A phenylalanine begins a strand of the target, a fimbria/pilus periplasmic chaperone from Erwinia aphidicola, just after a loop containing arginines and asparagines.

Target sequence: MKHALRITLSSAIVAMLAAPLPARAALALQQTRVIFNGDGTSASLLVNNQNSTAPYLAQGWIEDEAGKKVRRPLLVLPPLQRIEPGASSQVKILALPDVNLLRQDRETLFYLNLREIPPRNGRPNTFNIALQNRIKLFYRPAALKAPLGELASPWLSQLTLEKRGDGWRIS

Starting minibinder: MRRFKKGASASPLYDDPDVDYAKIYLDENNELLADLYDKNGKLLASKVPIEIEDYDKVKDLLLNHPGQIVVVYRS

The two are predicted to dock like this:
């Protein structure tokens, strides 16, 4: 049996103390996933500090598909930065030459992590809450970038489209 | 969010002095799991089912913000 799974029936006698739940993360990304196009050497993401009064540190890193933290072939720069209240900043994903060692006939899955580090509250023996965004990061080799954008697939590249008058002909 | 009570109630963070922080997330069945770490960031245990007072609130927070992880740590 793994650890206990049921909600405790505890009454007011057994009270669990918790920090208040934040309504949302202070550091916000606009994306729920990232496509890194292999025809370039970097990608930039915007990070916004939605807290209007407090600075937050943004800690970024990449994991491979197995969830292991890696620094190659993709790297987050800067790995740590301060973002002032209400400000936005950039997080850059850099492709190292090692991306050429990845399979070039399929996408490779990574995970981008961005964890907020709140300012210290100065109170000892308390628990703190931070939110971490963990989103899928796909490395897309240049060979897979189809002319029709993200909806295109290798199968579509095997079809010929020809513009004829106001229409299209597939051959 | 999880509340921790000294001495009386058990929790992954409270019951094991080697645990410094926990990452709380949803599994594929939308149930809460925790990964537990020491102060050096070493993974001590993974996919630990959790008991918390505000289970449904944490679950709803994570369901409304896919890709977020709640980190609970000692000050």
């Amino acid at each position: 049996m793994k650890h206990a799974l049921r909600i405790t029936l505890s009454s007011a006698i057994v009270a669990m103390l918790a920090a208040p739940l934040p309504a949302r993360a202070a550091l916000a990304l606009q994306q729920t996933r990232v496509i890194f196009n292999g025809d370039g050497t970097s990608a930039s993401l915007l990070v916004n500090n939605q807290n209007s009064t407090a600075p937050y540190l943004a800690q970024g890193w990449i994991e491979d598909e197995a969830g292991k933290k890696v620094r190659r072939p993709l790297l987050v720069l800067p790995p740590l930065q301060r973002i002032e209240p209400g400000a936005s900043s950039q997080v850059k994903i850099l492709a190292l030459p090692d991306v050429n060692l990845l399979r070039q006939d399929r996408e490779t899955l990574f995970y981008l992590n961005l964890r907020e580090i709140p300012p210290r509250n100065g109170r000892p023996n308390t628990f703190n809450i931070a939110l971490q965004n963990r989103i899928k990061l796909f490395y897309r080799p240049a060979a897979l970038k189809a002319p029709l954008g993200e909806l295109a697939s290798p199968w579509l590249s095997q079809l010929t489209l020809e513009k004829r008058g106001d229409g299209w002909r597939i051959s | 969010m999880r509340r921790f009570k000294k001495g009386a109630s058990a929790s992954p963070l409270y019951d094991d002095p080697d645990v410094d922080y926990a990452k709380i997330y949803l599994d594929e069945n939308n149930e809460l799991l925790a990964d537990l770490y020491d102060k050096n960031g070493k993974l001590l245990a993974s996919k630990v089912p959790i008991e918390i007072e505000d289970y449904d609130k944490v679950k709803d927070l994570l369901l409304n913000h896919p890709g977020q992880i709640v980190v609970v740590y000692r000050s």

All structures and binding effects here are inferred by computation, and none is measured. Each step edits the best design so far. Edited residues belong to the binder, and the residues they touch belong to the target.

What does Ser75Gln do at the binder's tail, when the starting design has no reliable placement on the target? The variant is predicted to bind more tightly, and the edit is kept. Gln75 lies against Arg120 and Asn121, its backbone hydrogen-bonding to Arg120. The longer polar side chain probably helps anchor the tail on this polar loop.

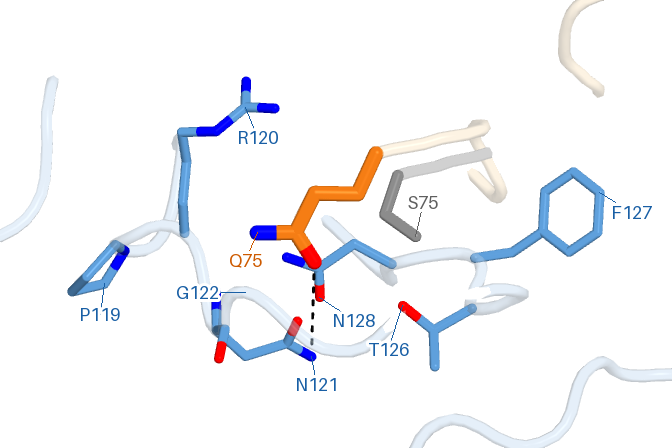
Ser75Gln near target Arg120 and Asn121, with the old side chain gray, the new one orange and the target's residues blue. Throughout, dashed lines are the polar contacts of just the one model drawn; the text counts only contacts that most of the models share.

What about Pro49Asn, where the loop proline grazes Ala12 and Ile13? Predicted binding is essentially unchanged, and Pro49 stays. Asn49 finds no lasting partner, suggesting that the proline's contact contributes little.

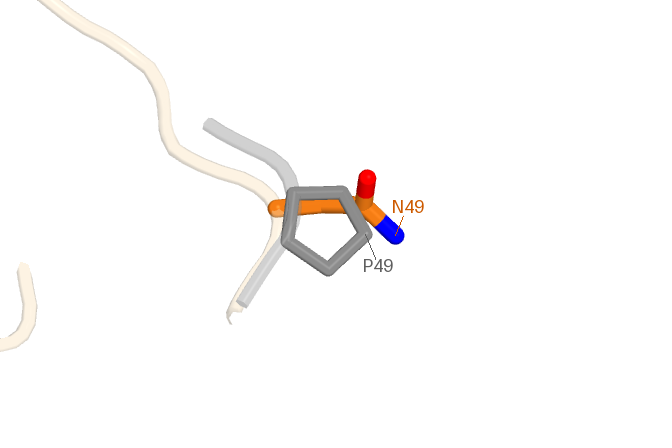
Pro49Asn, with the old binder overlaid on the new pose and no target residue close enough to draw.

How do Ile24Leu and Gln75Tyr fare, when Ile24 in the second strand brushes Met16 and Gln75 holds Arg120 and Asn121? The pair is computed to be strongly unfavorable and is dropped. No dependable pose remains, so contacts cannot show which edit is responsible.

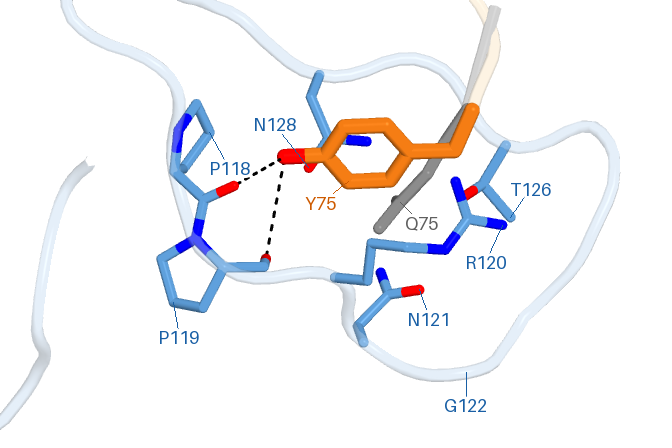
Gln75Tyr near target Arg120, Asn121 and Thr126.

What follows from His65Thr, in a loop where histidine rests on Arg24? The prediction hardly moves, so His65 remains. Thr65 makes no steady contact. In a shifted pose, binder Ser11 and Glu51 hydrogen-bond to the backbone of target Val14 and Ile13, while binder Tyr73 loses a hydrogen bond to Asn128. Gains and losses may cancel.

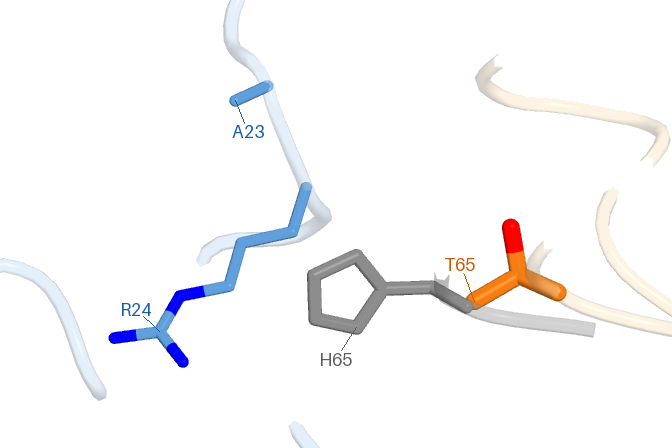
His65Thr beside target Ala23 and Arg24.

Does Tyr14Arg matter, given that this loop tyrosine leans on Phe127? The design is predicted to bind more tightly, and Arg14 is carried forward. It too lies on Phe127, and arginine's flat, charged tip can suit an aromatic ring. Binder Ser11 and Glu53 also gain hydrogen bonds to the backbone of target Val14 and Leu17, which may help, although binder Tyr73 loses its bond to Asn128.

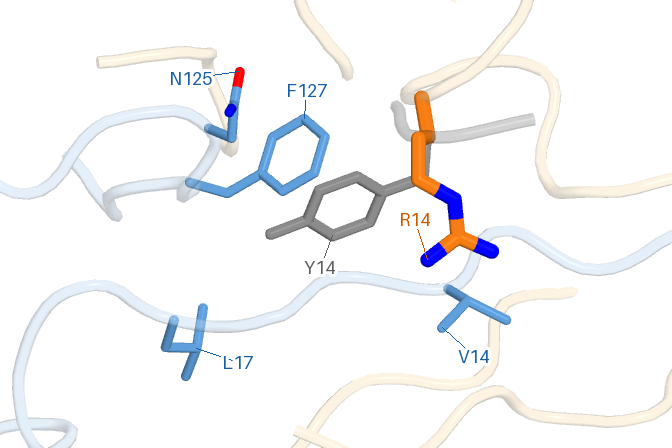
Tyr14Arg among target Val14, Leu17, Asn125 and Phe127.

What happens with Leu36Met, Val58Glu and Tyr73Val? Leu36 in the third strand touches Ile13, and helical Val58 touches Leu21. Tyr73 in the fourth strand pairs its backbone with Asn128 and packs against Asn128, Ile129 and Ala130.

This variant is predicted to bind more weakly and is set aside. The pose moves, Met36 loses contact, Glu58 meets Ile129, and Val73 retains only the backbone pairing. Lost packing or a charge beside nonpolar Ile129 could each explain the decline.

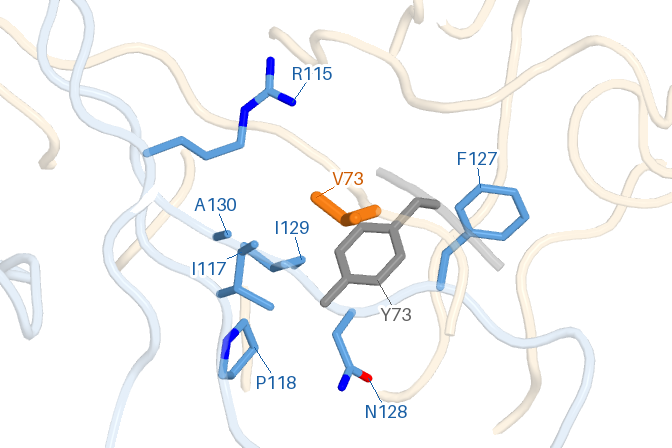
Tyr73Val near target Asn128, Ile129 and Ala130.

What comes of Arg2Tyr in the first strand and Lys6Leu in the following loop, where neither old residue has a steady partner? Together they are computed to be favorable, and both are kept. The binder repositions, with Tyr2 against Ala23 and Ile129 and backbone-paired to the latter. Leu6 covers Phe127, and its backbone bonds to Asn125.

Replacing charges with ring and aliphatic surface plausibly suits these nonpolar partners, though neither edit is tested alone. Binder Arg14 leaves Phe127, and the bonds from binder Ser11 and Glu53 disappear.

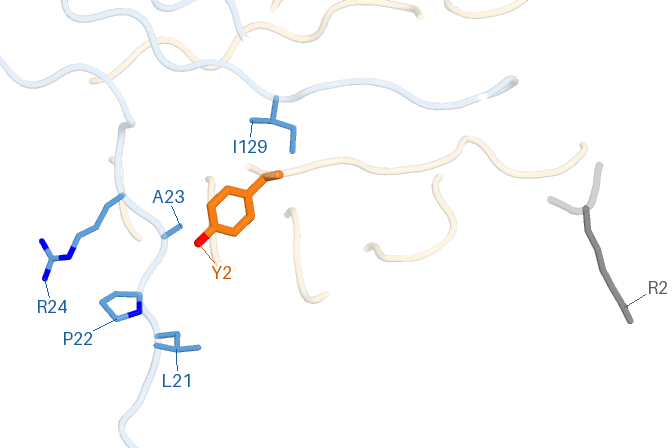
Arg2Tyr near target Ala23 and Ile129, with the old binder overlaid on the new pose.

How does the design respond to the loop edits Lys5Ser, Arg74Lys and Gln75Tyr? Lys5 skims Asn125 and Thr126, and Arg74 rests on Phe127. Gln75 now touches Arg120, Asn121, Thr126 and Asn128, bonding to the backbone of Asn121, Gly122 and Thr126.

Tighter binding is predicted, and all three edits are adopted. Ser5 hydrogen-bonds to the Asn125 backbone, Lys74 stays on Phe127, and Tyr75 spreads along Arg123 to Phe127, its backbone bonding to Arg120. Binder Arg14 and Val72 also settle on Phe127. The set seems to grip this loop more fully. Tyr75's earlier showing may reflect its pairing with Leu24 or the different surroundings.

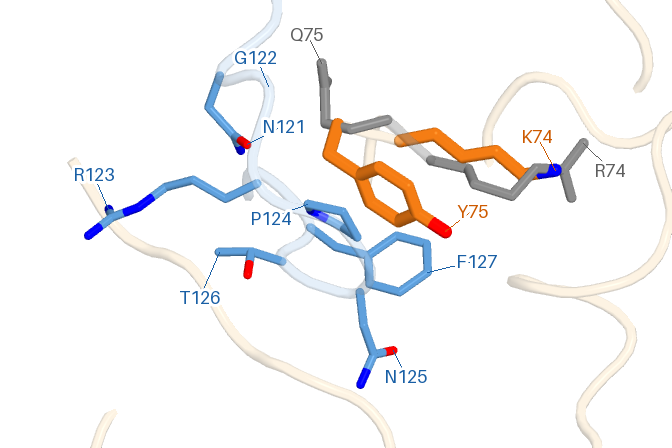
Gln75Tyr and Arg74Lys beside the target stretch from Asn121 to Phe127.

What is the effect of the strand edits Phe4Trp and Tyr73Met? Phe4 pairs its backbone with Phe127 and packs on it and Ile129. Tyr73 pairs with Asn128 and covers Ile117, Pro118 and Ala130.

The variant is predicted to bind much more weakly and is discarded. In a displaced pose, Trp4 touches Ala15, Met16 and Phe127, and both it and binder Tyr2 lose their backbone pairing. Met73 keeps its pairing but packs only on Ala130. The larger ring may dislodge the first strand, while methionine covers less surface.

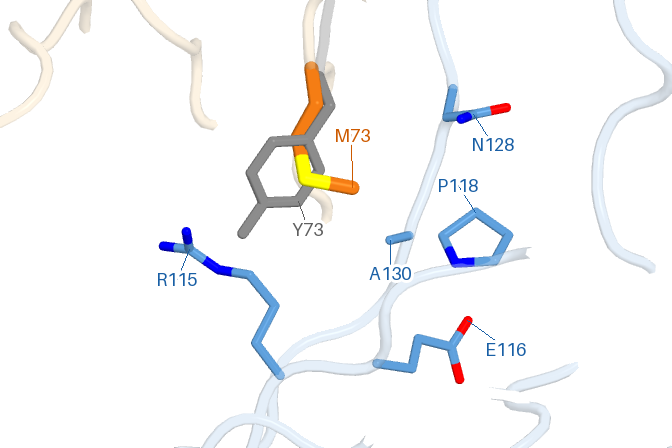
Tyr73Met near target Pro118, Asn128 and Ala130, with the old binder overlaid on the new pose.

And Met1Gln with Val70Ile, when terminal Met1 lies on Tyr56 and Val70 in the fourth strand on Leu131? These are computed to be highly unfavorable, and neither is retained. No reliable pose emerges, leaving the cause open, though a more polar residue on Tyr56 or extra bulk at Leu131 could contribute.

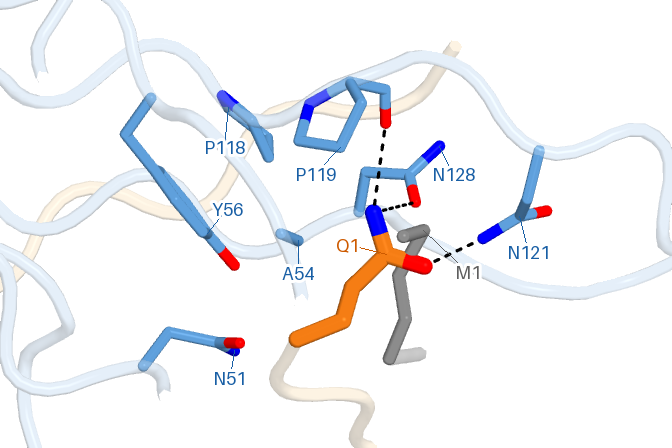
Met1Gln near target Asn51, Ala54 and Tyr56.

Where do Gln68Met and Tyr73Leu lead, both in the fourth strand? Gln68 hydrogen-bonds to Asn133, while Tyr73 covers Ile117, Pro118 and Ala130. Far weaker binding is predicted, so both are dropped. Met68 touches Ala25 and Leu131 through Asn133 but lacks the hydrogen bond, and Leu73 loses Ile117. Binder Met1, Arg3 and Ser5 also lose contacts. The added nonpolar packing apparently cannot compensate.

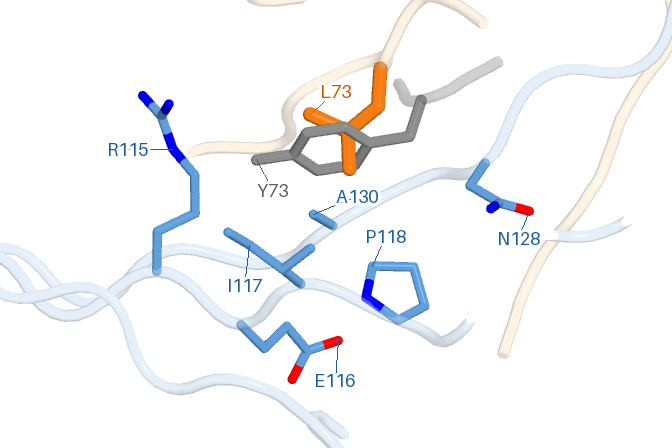
Tyr73Leu near target Ile117, Pro118 and Ala130.

What does Tyr75Gln do alone, replacing the ring that lies along Arg123 to Phe127? The edit is computed to be strongly unfavorable, and Tyr75 stays. Gln75 gains hydrogen bonds to Asn121, Thr126 and Asn128 but packs only on Thr126, and binder Arg3, Phe4 and Ser5 lose contacts. In this setting, broad ring contact appears worth more than added hydrogen bonds.

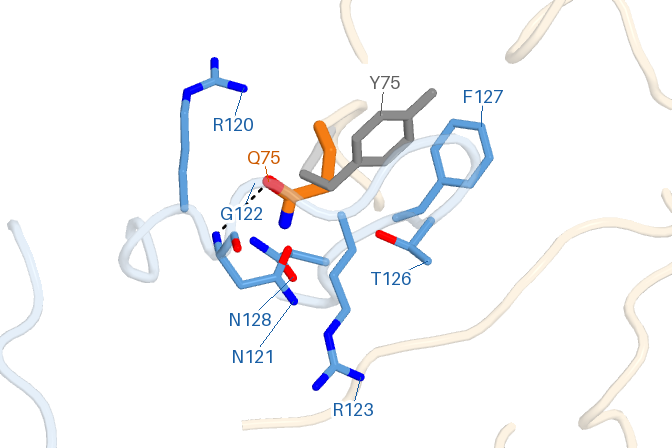
Tyr75Gln near target Arg120, Asn121, Thr126 and Asn128.

How about Gly67Asn with Val72Leu? Loop residue Gly67 sits lightly against Gln132, Asn133 and Arg134, and Val72 in the fourth strand packs on Phe127. The design is predicted to bind far more weakly and is not kept. Asn67 has no stable partner, Leu72 moves to Ile129, and binder Met1 and Arg3 lose contacts. Either edit might disturb the strand's fit.

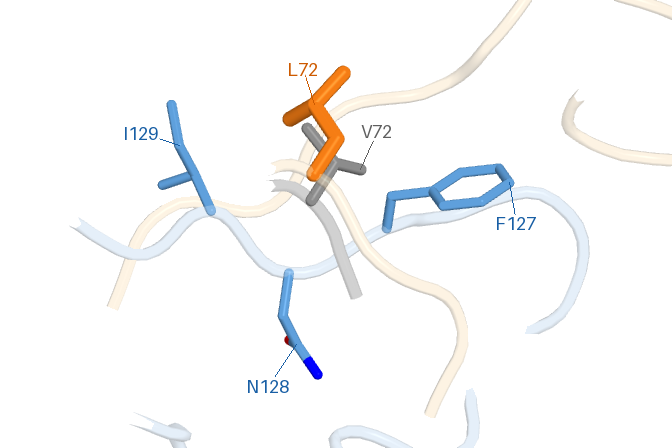
Val72Leu beside target Phe127, Asn128 and Ile129.

What does Gly67Asn do by itself, at that light contact with Gln132 to Arg134? Much weaker binding is predicted, with no trustworthy pose, so Gly67 remains. This edit alone can account for a large loss, perhaps because the turn needs glycine's flexibility or small size.

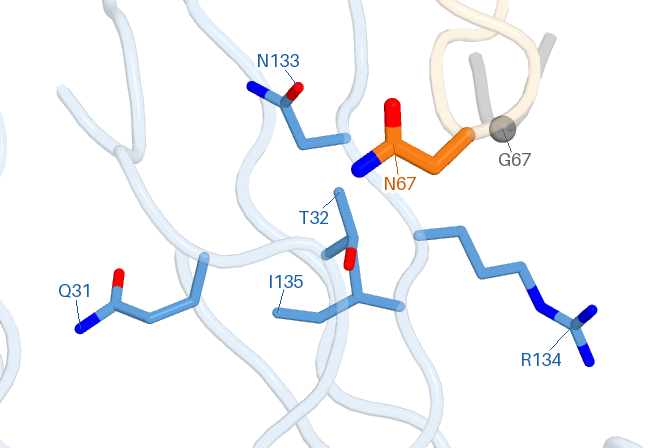
Gly67Asn near target Asn133 and Arg134.

What of Gln68Ile and Tyr73Ile, replacing the hydrogen-bond partner of Asn133 and the ring over Ile117, Pro118 and Ala130? The combination is computed to be very unfavorable and is abandoned. No pose is reliable enough to explain why, although isoleucine offers neither an amide nor a broad ring.

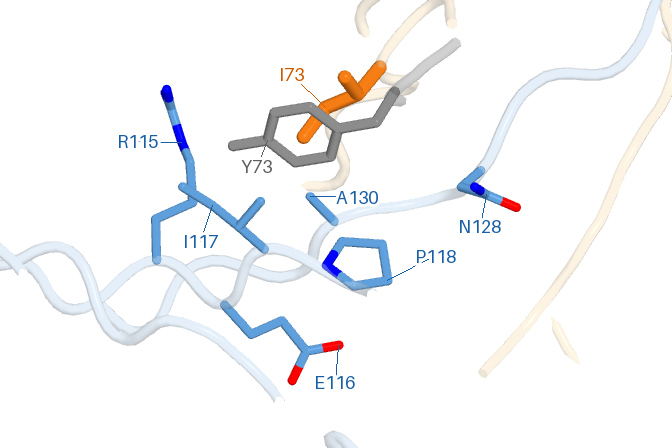
Tyr73Ile near target Ile117, Pro118 and Ala130.

Does Ala10Met change anything, at a loop position with no lasting target contact? The variant is predicted to bind much more weakly, so Ala10 stays. The pose becomes uncertain and contacts offer no explanation, but the larger side chain might distort the binder's own loop.

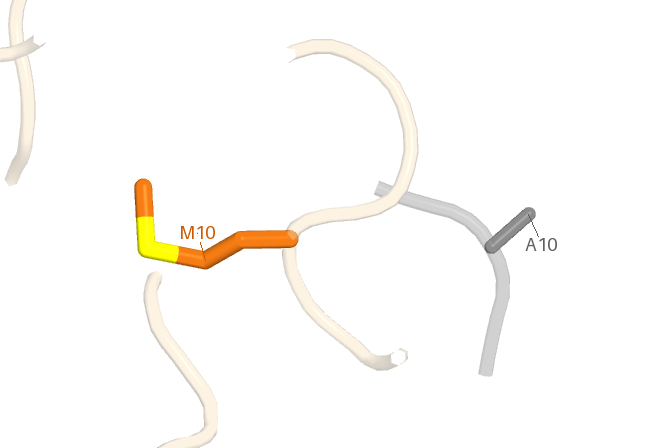
Ala10Met overlaid on the earlier design's pose, with no target residue close enough to draw.

What results from combining Met1Gln, Val72Leu and Tyr75Gln, whose old residues rest on Tyr56, Phe127 and the Arg123 to Phe127 stretch respectively? The set is computed to be strongly unfavorable and is dropped. The pose shifts, Gln1 only grazes Asn51 and Tyr56, Leu72 touches Phe127 and Ile129, and Gln75 again trades ring packing for hydrogen bonds. Binder Tyr2 loses its pairing with Ile129. Tyr75Gln was costly alone, so the other edits' shares are unclear.

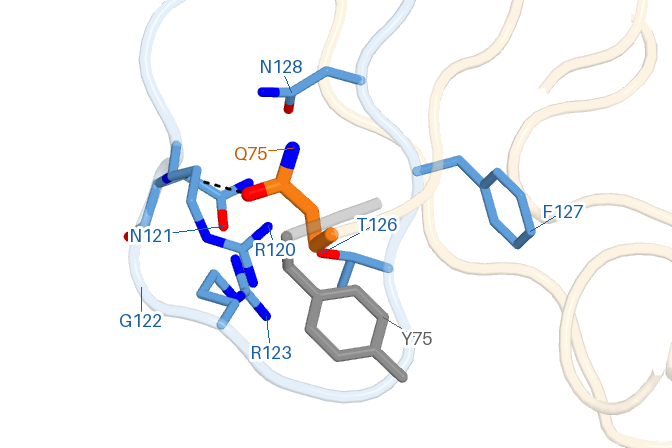
Tyr75Gln near target Arg120, Thr126 and Asn128.

The best design overall carries Arg2Tyr, Lys5Ser, Lys6Leu, Tyr14Arg, Arg74Lys and Ser75Tyr. It has a confidently modelled interface and is predicted to bind far more tightly than the start.

Final sequence: MYRFSLGASASPLRDDPDVDYAKIYLDENNELLADLYDKNGKLLASKVPIEIEDYDKVKDLLLNHPGQIVVVYKY

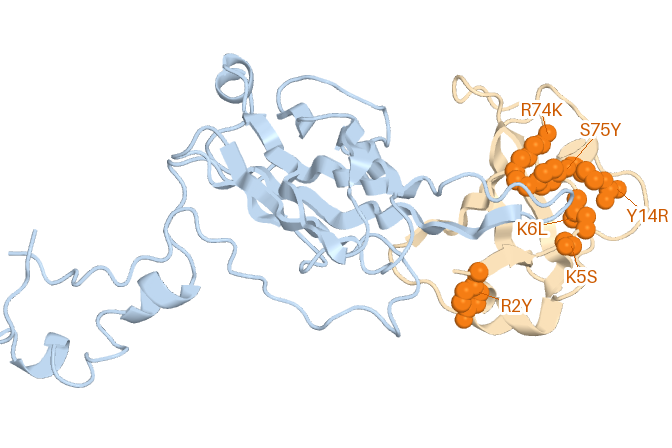
The final complex, with the target pale blue, the binder pale orange and side chains that differ from the start as orange spheres.

What does this target want from a binder? The predictions favor backbone pairing along its Phe127 to Gln132 strand, supplied by binder Tyr2 and Phe4 and by Ile69, Val71 and Tyr73. They favor surrounding target Phe127 with nonpolar groups and long side chains, notably binder Phe4, Leu6, Leu13, Arg14, Val72 and Lys74. Target Ile129 takes aromatic and aliphatic cover from binder Tyr2, Phe4, Val58 and Leu61.

The clearest computed preferences are for tyrosine at binder position 75, along the target's loop, and glycine at 67. Combined edits also suggest keeping the binder's aromatic Tyr73, nonpolar Met1, and hydrogen-bonding Ser5 and Gln68. The predictions argue against enlarging binder Ala10 or Gly67, trading broad ring packing for extra hydrogen bonds, and making changes that unpair the binder's first strand from the target.